# Shaping a nanobody against a cupin domain

A tyrosine stood on a short helix of the target, with leucines, a valine and glutamines for neighbors. The target was a cupin type-2 domain-containing protein from Novosphingobium endophyticum, and the binder was a nanobody. Every structure and binding effect described here was predicted by computation, not measured.

Target sequence: MPRSDALDFPRGGIQARYIELPKDELLAVYLQQGIPGHDAQGFHRTGTLDLVLLLEGRLRLLLDEGEVVLEPGDVVVQRDTNHAWRAGDDPARCFVVVSRPEDLP

Starting nanobody: QVQLQESGGGLVQAGGSLRLSCAASGTTQPFNVMGWYRQAPGKERELVAGININGGTKYADSVKSRFTISRDNAKNTVYLQMNSLKPEDTAVYYCAAIRGGYFFNTYWGQGTQVTVSS

Modelled complex:
């Protein structure tokens, strides 16, 4: 079955995908349209545990307090935080593993 | 398989106009953002214009007032009307499309050459 671009799998499930986050200029056009569950800067919560491996580019994970900067080869685990992603001046290519643990909202 | 196909490139004299089109196939869902990048010889690829599904736009300063981006969501197609063309607009123009949601995907076309002669 084709993979869904939406967060629509049952709790206890897991998905793994390659993604490409657009550079900040284009992400801004995306956010301009008003994305449900996101604020104007792209902060959101997903009720998921996300493992994000950066493959190419540079990636920032923005949090309510501070940020994490990733270089290629770095991994971050995001556990149901209010967060936003930024690729900066170039697209960021990632491998992402997402789960919906039964003990998250 | 999502594919983007550009058309409308070619040779035009300075001061002239061209209209680029980019049609997406392999999907029925519209993209959150469609846009145009260009790359001139020896330069980095730069954003020319982007348009979101609601019609919100962004233009590079160098093309403001001369270029207009538009989209037809029913046809999954984006257009770039290029007026008052200058030799510095000469480049390969690439269509790009972004499907958002939880998993971001960026798709690229193969490019179409625009050459503006003086």
């Amino acid at each position: 079955m084709p993979r869904s671009d939406a967060l629509d799998f049952p709790r206890g499930g897991i998905q793994a995908r390659y993604i490409e986050l657009p550079k900040d200029e284009l992400l801004a056009v995306y956010l301009q349209q008003g994305i449900p569950g996101h604020d104007a800067q792209g902060f959101h919560r997903t009720g998921t545990l996300d493992l994000v491996l950066l493959l190419e580019g540079r990636l920032r994970l923005l949090l309510d307090e501070g940020e994490v900067v990733l270089e290629p080869g770095d991994v971050v685990v995001q556990r149901d935080t209010n967060h936003a992603w930024r690729a900066g001046d170039d697209p960021a290519r990632c491998f992402v593993v997402v789960s919906r643990p039964e003990d998250l909202p | 398989q999502v594919q983007l196909q550009e058309s409308g490139g070619g040779l035009v004299q300075a001061g002239g106009s061209l209209r680029l089109s980019c049609a997406a196939s392999g999907t029925t869902q519209p993209f959150n953002v469609m846009g145009w990048y260009r790359q001139a010889p020896g330069k980095e690829r730069e954003l020319v214009a982007g348009i979101n599904i609601n019609g919100g736009t962004k233009y590079a300063d160098s093309v403001k007032s001369r270029f207009t981006i538009s989209r037809d969501n029913a046809k999954n197609t984006v257009y770039l009307q290029m007026n008052s063309l200058k030799p510095e607009d000469t480049a390969v123009y690439y269509c790009a499309a972004i499907r958002g949601g939880y998993f971001f995907n960026t798709y690229w076309g193969q490019g179409t050459q625009v050459t503006v002669s003086s």

Residues are numbered sequentially along each chain, without an antibody numbering scheme. At the start, the nanobody's CDR1 and CDR2 loops lay against the target helix spanning Glu25 to Gln33, while CDR3 reached toward the adjacent strands and the stretch around Asp5. Each trial mutated the nanobody and was compared with the parent sequence, the best design up to that point.

## Trial 1: N54K and K58I

Our model estimated that N54K and K58I, both in CDR2, boosted binding. Lys54 kept the hydrogen bond to the backbone of target Gln33 and added packing against that residue. Ile58, like the lysine it replaced, rested on target Glu25 and Val29, perhaps offering the valine a better nonpolar partner. Both mutations entered the parent sequence.

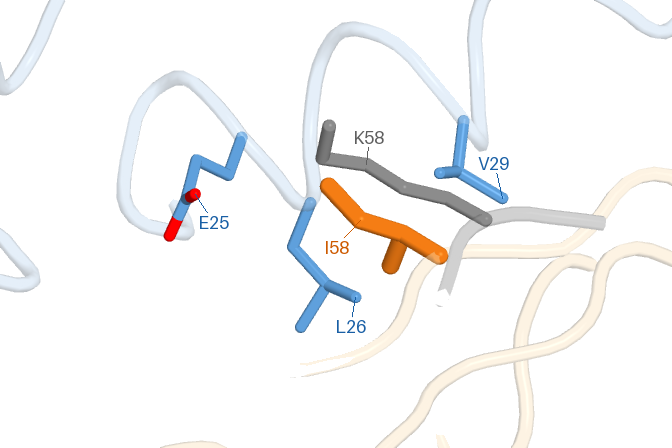
K58I beside Glu25, Leu26 and Val29, with the old side chain gray, the new one orange and target residues blue. Dashes in these pictures mark polar contacts in a single prediction; the text counts only contacts that most of the models share.

## Trial 2: N52W, G100N and Y107N

N52W in CDR2, with G100N and Y107N in CDR3, was predicted to strongly disfavor binding. No reliable complex emerged. Asn52 had hydrogen-bonded to the backbone of target Val29, whereas the other two positions made little or no contact. Tryptophan may have been too bulky so close to the helix.

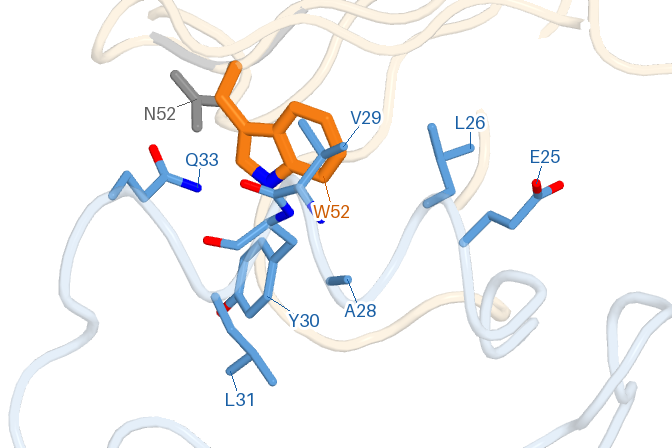
N52W laid onto the earlier pose, near target Leu26, Val29, Tyr30 and Gln33.

## Trial 3: I51V, Y102F and F104D

With I51V, Y102F and F104D present, the binder's hold was expected to loosen greatly. The pose shifted. In CDR3, Phe102 lacked the hydroxyl for tyrosine's hydrogen bonds to target Thr48 and Asp50, and moved to Leu21 and Trp85. Asp104 gave up phenylalanine's packing on target Leu21, Pro22, Leu27 and Tyr30, a largely nonpolar patch probably ill suited to a charge. Position 51 only grazed the target.

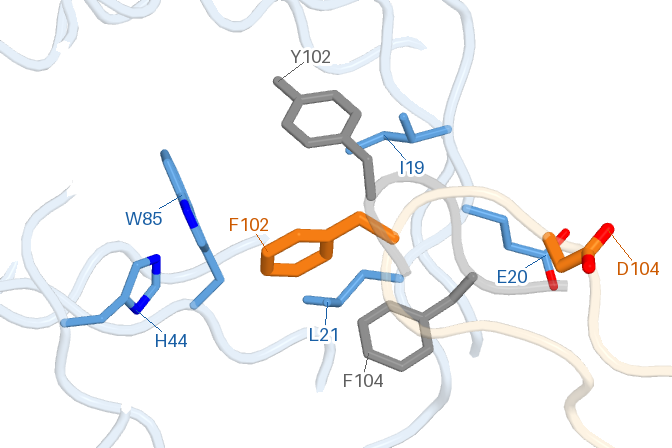
Y102F and F104D near target Leu21, His44 and Trp85, with the old binder laid onto the new pose.

## Trial 4: I51R, I58P, R99F and Y102T

The computed outcome of I51R, I58P, R99F and Y102T was a loss of binding. The nanobody again shifted. Thr102 still touched target Leu7 and Thr46 but no longer reached Val98, Thr48 or Asp50, and Pro58 lost target Glu25. Positions 51 and 99 contributed little contact before or after.

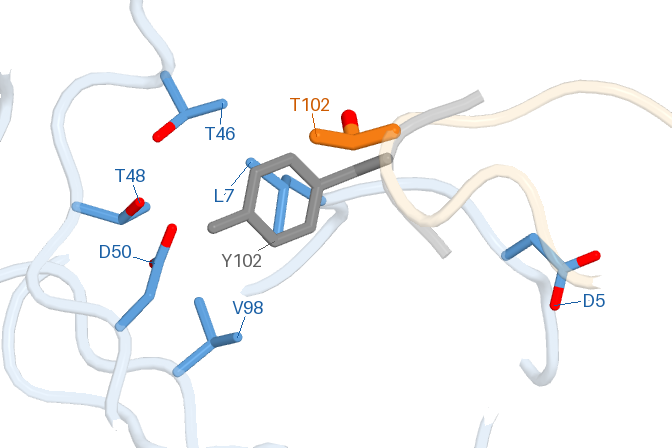
Y102T among target Leu7, Thr46, Thr48, Asp50 and Val98.

## Trial 5: V33Y, I53N, F104Y and T106K

Our model estimated that V33Y, I53N, F104Y and T106K sharply diminished binding. It could not place the nanobody with confidence. In CDR1, Val33 had nestled against target Leu26, Val29 and Tyr30, where a tyrosine might not fit, although the four mutations could not be judged separately.

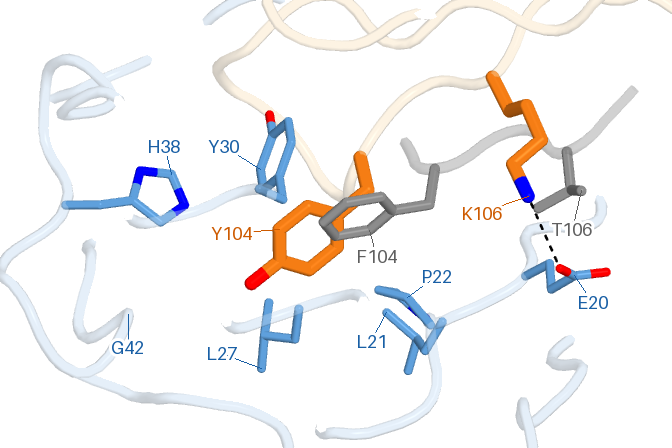
F104Y and T106K near target Glu20, Leu21, Pro22 and Tyr30.

## Trial 6: I53T and T106L

I53T in CDR2 and T106L in CDR3 had a roughly neutral influence on predicted binding. Thr53 hydrogen-bonded to target Gln33, which isoleucine had only brushed, and Leu106 extended its position's packing from target Glu20 to Pro22. The backbone bond from binder Gly101 to target Tyr30 disappeared, possibly offsetting these gains. Neither mutation was adopted here.

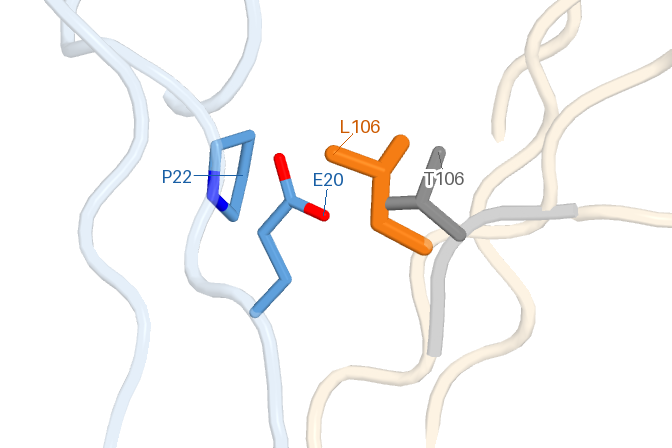
T106L beside target Glu20 and Pro22.

## Trial 7: N52Y and G56N

Once N52Y and G56N were introduced into CDR2, the modelled hold loosened drastically. No dependable pose was found. Gly56 had only skimmed target Val29 and Gln32. As in trial 2, an aromatic ring had displaced Asn52, suggesting that this position needed a small polar side chain.

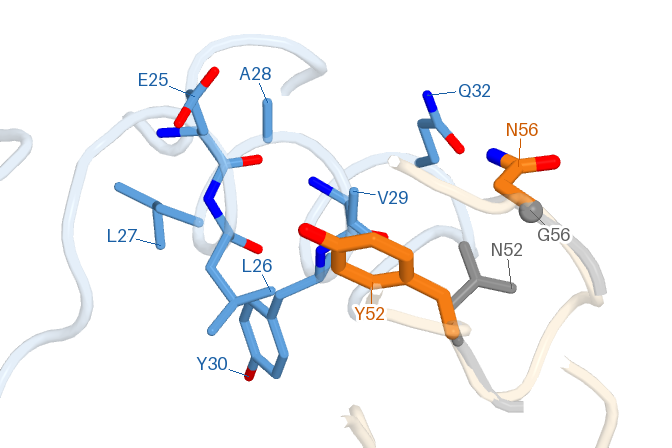
N52Y and G56N laid onto the earlier pose, near target Val29, Tyr30 and Gln32.

## Trial 8: I53T and G101T

The predicted outcome of I53T and G101T was essentially no change. Thr53 again bonded to target Gln33, while Thr101 traded glycine's backbone bond to target Tyr30 for packing on Ile35. The parent sequence stayed as it was.

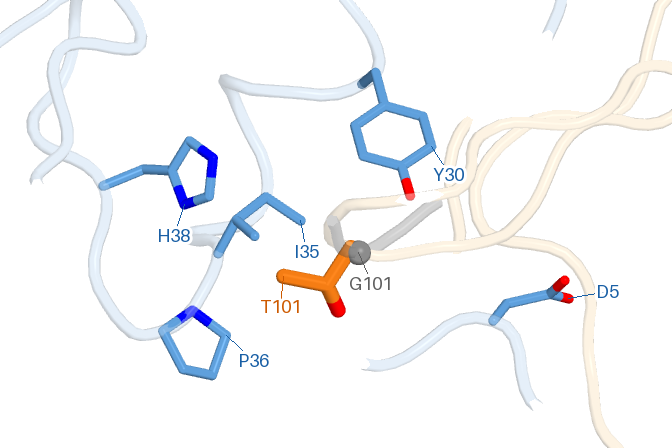
G101T near target Tyr30, Ile35 and Pro36.

## Trial 9: F31P, I53T, G101T and T106L

Our model estimated that F31P, I53T, G101T and T106L greatly boosted binding. Thr53 bonded to target Gln33 and Thr101 packed on Ile35. Leu106 lay against target Glu20, Pro22 and Pro91, forming a backbone-to-backbone hydrogen bond with Glu20. Binder Arg99 also gained a salt bridge to target Asp5.

Pro31 made no steady contact, though it may have stiffened CDR1. Since the other three mutations had been tried only in pairs, the gain could reflect the proline, their combination or both. All four joined the parent sequence.

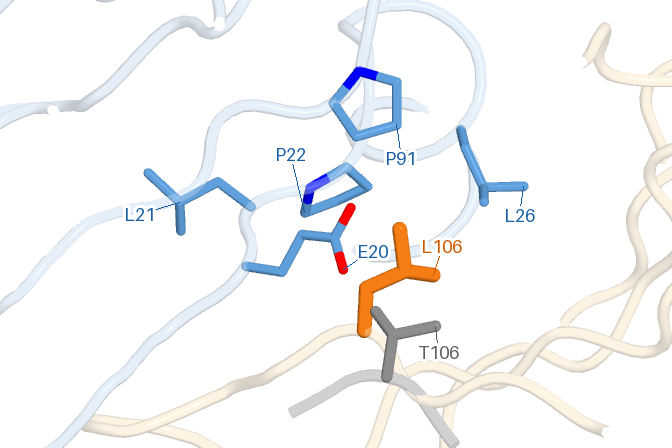
T106L against target Glu20, Pro22 and Pro91.

## Trial 10: I51V, T101P and F103G

Together, I51V, T101P and F103G heavily disfavored binding in the prediction. Phe103 had packed on target Asp5, Ala6, Leu7, Arg17 and Val98, and glycine kept none of this. Pro101 lost target Ile35, while Val51 remained peripheral. Proline and glycine may also have altered the shape of CDR3.

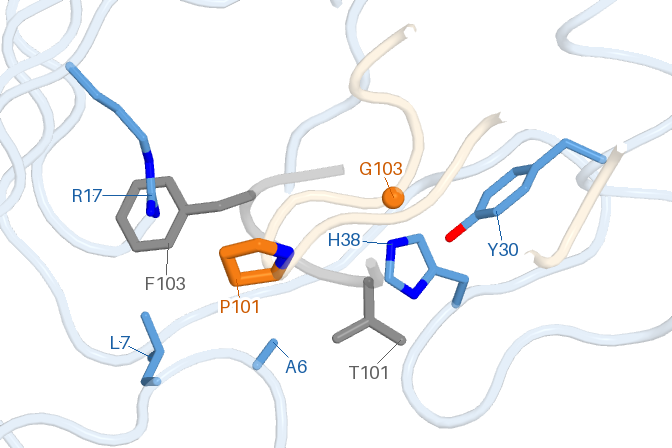
F103G and T101P near target Leu7, Arg17 and Tyr30, with the old binder laid onto the new pose.

## Trial 11: I58W, Y102S and F103Q

Given I58W, Y102S and F103Q, the binder's grip was expected to slacken severely. Ser102 and Gln103 found hydrogen bonds to target Ser4 and Arg17, respectively, but abandoned Leu7 and Val98. Those bonds, and Trp58's added contact with target Glu25, apparently could not replace the nonpolar packing.

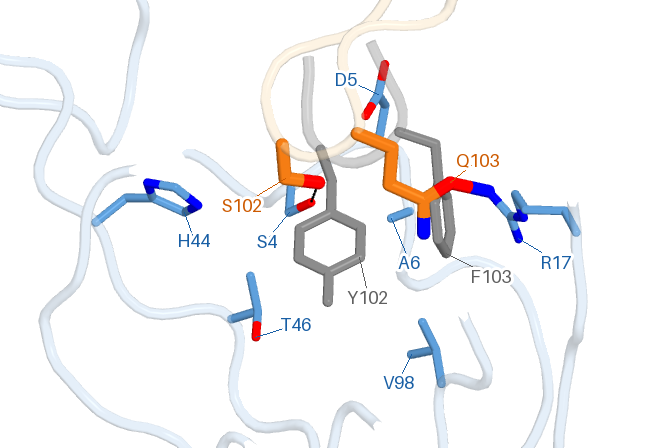
F103Q and Y102S near target Ser4, Ala6, Arg17 and Val98.

## Trial 12: T28P, G100L, Y102D and F103W

For T28P, G100L, Y102D and F103W, the computed outcome was a large loss. Asp102 exchanged tyrosine's contacts for a salt bridge with target Arg17. Leu100 packed on target Tyr30 and Ile35 but lost glycine's backbone bond to Tyr30. Trp103 covered target Leu7, Ile19, Val96 and Val98, and Pro28 made no steady contact. The binder's Arg99, Thr101 and Phe104 each lost a contact, suggesting a disturbed CDR3.

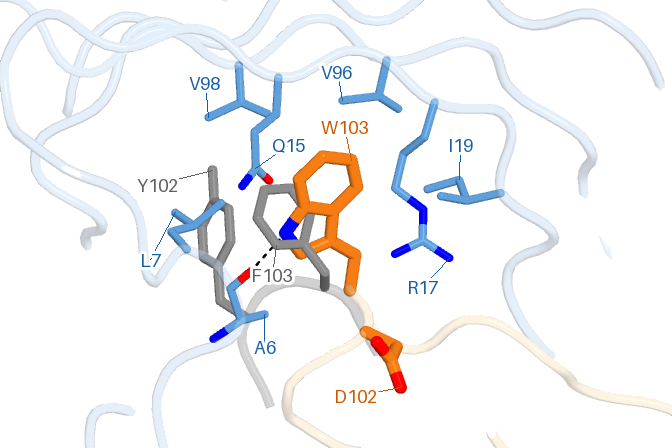
F103W and Y102D near target Leu7, Arg17, Ile19 and Val98.

## Trial 13: V33F, R99L and F103L

Our model estimated that V33F, R99L and F103L greatly diminished binding. Phe33 retained target Leu26 but lost Val29 and Tyr30, Leu99 could not form the salt bridge to target Asp5, and Leu103 had no stable partner. The pose shifted, perhaps because a ring at position 33 crowded the helix.

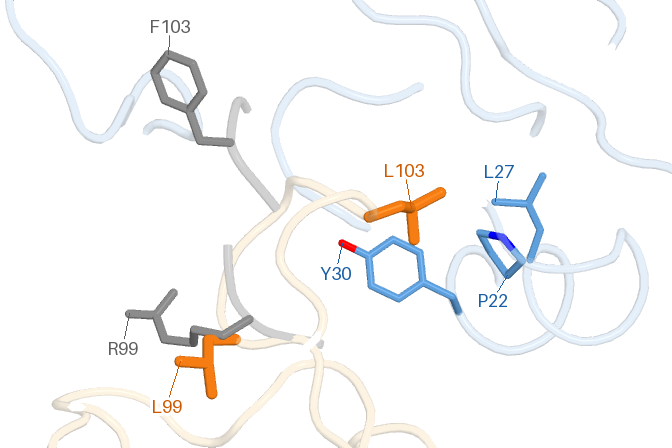
F103L and R99L with target Pro22, Leu27 and Tyr30, the old binder laid onto the new pose.

## Trial 14: T53I, I58A, R99E and T101G

T53I, I58A, R99E and T101G were predicted to strongly disfavor binding. Reverting positions 53 and 101 removed the bonds to target Gln33 and the packing on Ile35. Ala58 scarcely reached target Val29, and Glu99 replaced the partner of target Asp5 with a like charge. Any of these could have contributed.

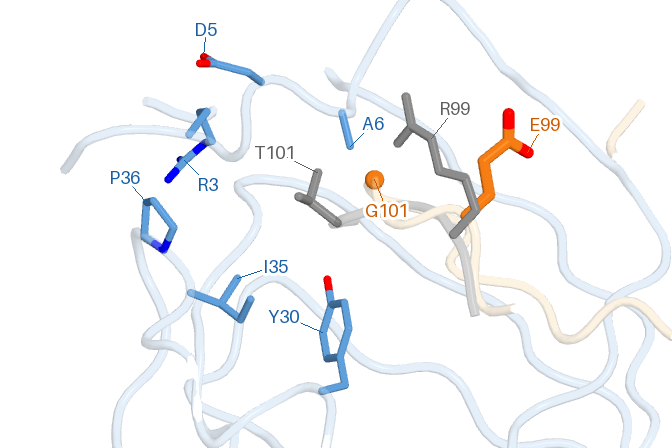
T101G and R99E near target Asp5, Tyr30 and Ile35.

## Trial 15: G50Y and I51V

With G50Y and I51V in CDR2, the predicted hold loosened considerably. Tyr50 packed on target Leu26, but the framework residues Tyr37 and Leu47 lost that same leucine, so the ring may have wedged them away. Val51 only grazed target Val29, yet its effect was never isolated.

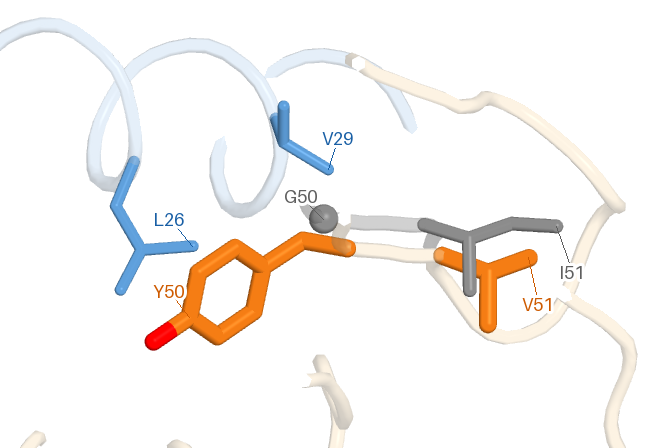
G50Y and I51V beside target Leu26 and Val29.

## Trial 16: G56F, F103L and F104Y

The modelled outcome of G56F, F103L and F104Y was an improvement. Phe56 packed on target Val29 and Gln32, which glycine had hardly touched, making it a plausible source of the gain. Tyr104 preserved phenylalanine's contacts, and Leu103 kept target Arg17 and Val98 while giving up Asp5, Ala6 and Leu7. F104Y and F103L had appeared in the losses of trials 5 and 13, so their effects there could not be read from the group result. All three mutations were carried forward.

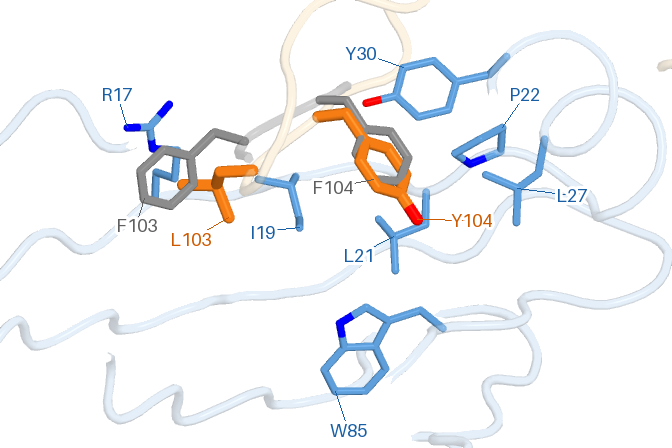
F103L and F104Y near target Arg17, Leu21, Leu27 and Tyr30.

## Trial 17: T53I, F56G and Y102P

Our model estimated that T53I, F56G and Y102P steeply diminished binding. Ile53 kept only a backbone bond to target Gln33, and Gly56 surrendered the packing on Val29 and Gln32. In this parent sequence, Tyr102 had lain against target Ala6, Leu7, His38, His44 and Thr46, whereas proline touched Arg17 and Val98 instead. Binder residues 100 and 101 also lost their backbone bonds to target Tyr30, suggesting a reshaped loop.

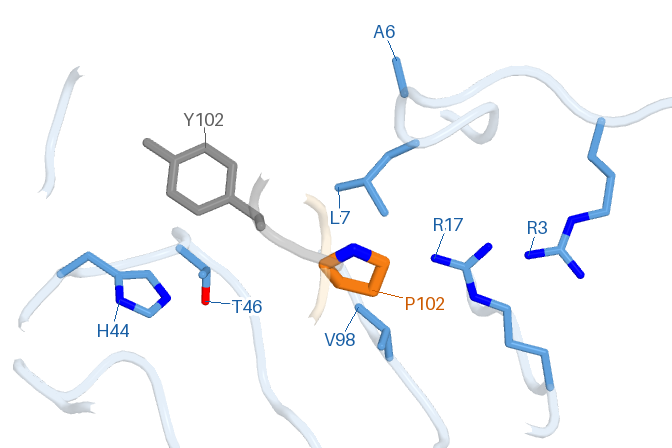
Y102P among target Leu7, Arg17, His44, Thr46 and Val98.

## The resulting design

The best design came from trial 16 and carried F31P, I53T, N54K, G56F, K58I, G101T, F103L, F104Y and T106L. It was predicted to bind far better than the start, with a confidently modelled interface.

Final nanobody: QVQLQESGGGLVQAGGSLRLSCAASGTTQPPNVMGWYRQAPGKERELVAGINTKGFTIYADSVKSRFTISRDNAKNTVYLQMNSLKPEDTAVYYCAAIRGTYLYNLYWGQGTQVTVSS

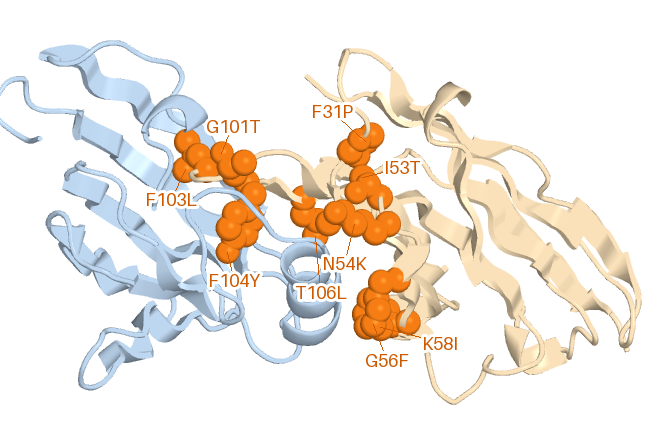
The final complex, with the target pale blue, the binder pale orange and side chains that differ from the start as orange spheres.

## What the target wanted from a binder

Along the target helix, the predictions favored nonpolar cover for Leu26, Val29 and Tyr30, supplied by the binder's Val33, Leu47, Phe56, Ile58 and Ile98. The helix's polar end suited the small hydrogen-bonding side chains of binder Asn52 and Thr53, with Lys54 lying against target Gln33.

In CDR3, the predictions favored glycine at 100, threonine at 101 beside target Ile35, tyrosine at 102, phenylalanine or leucine at 103 against target Arg17 and Val98, an aromatic ring at 104 against target Leu21, Pro22, Leu27 and Tyr30, and leucine at 106 along target Glu20.

They disfavored designs with aromatic rings at binder positions 33, 50 or 52, any tested replacement of Tyr102, glycine or glutamine at 103, or a negative charge at 99 or 104. Because mutations always came in groups, these preferences remained inferences, best supported where they recurred.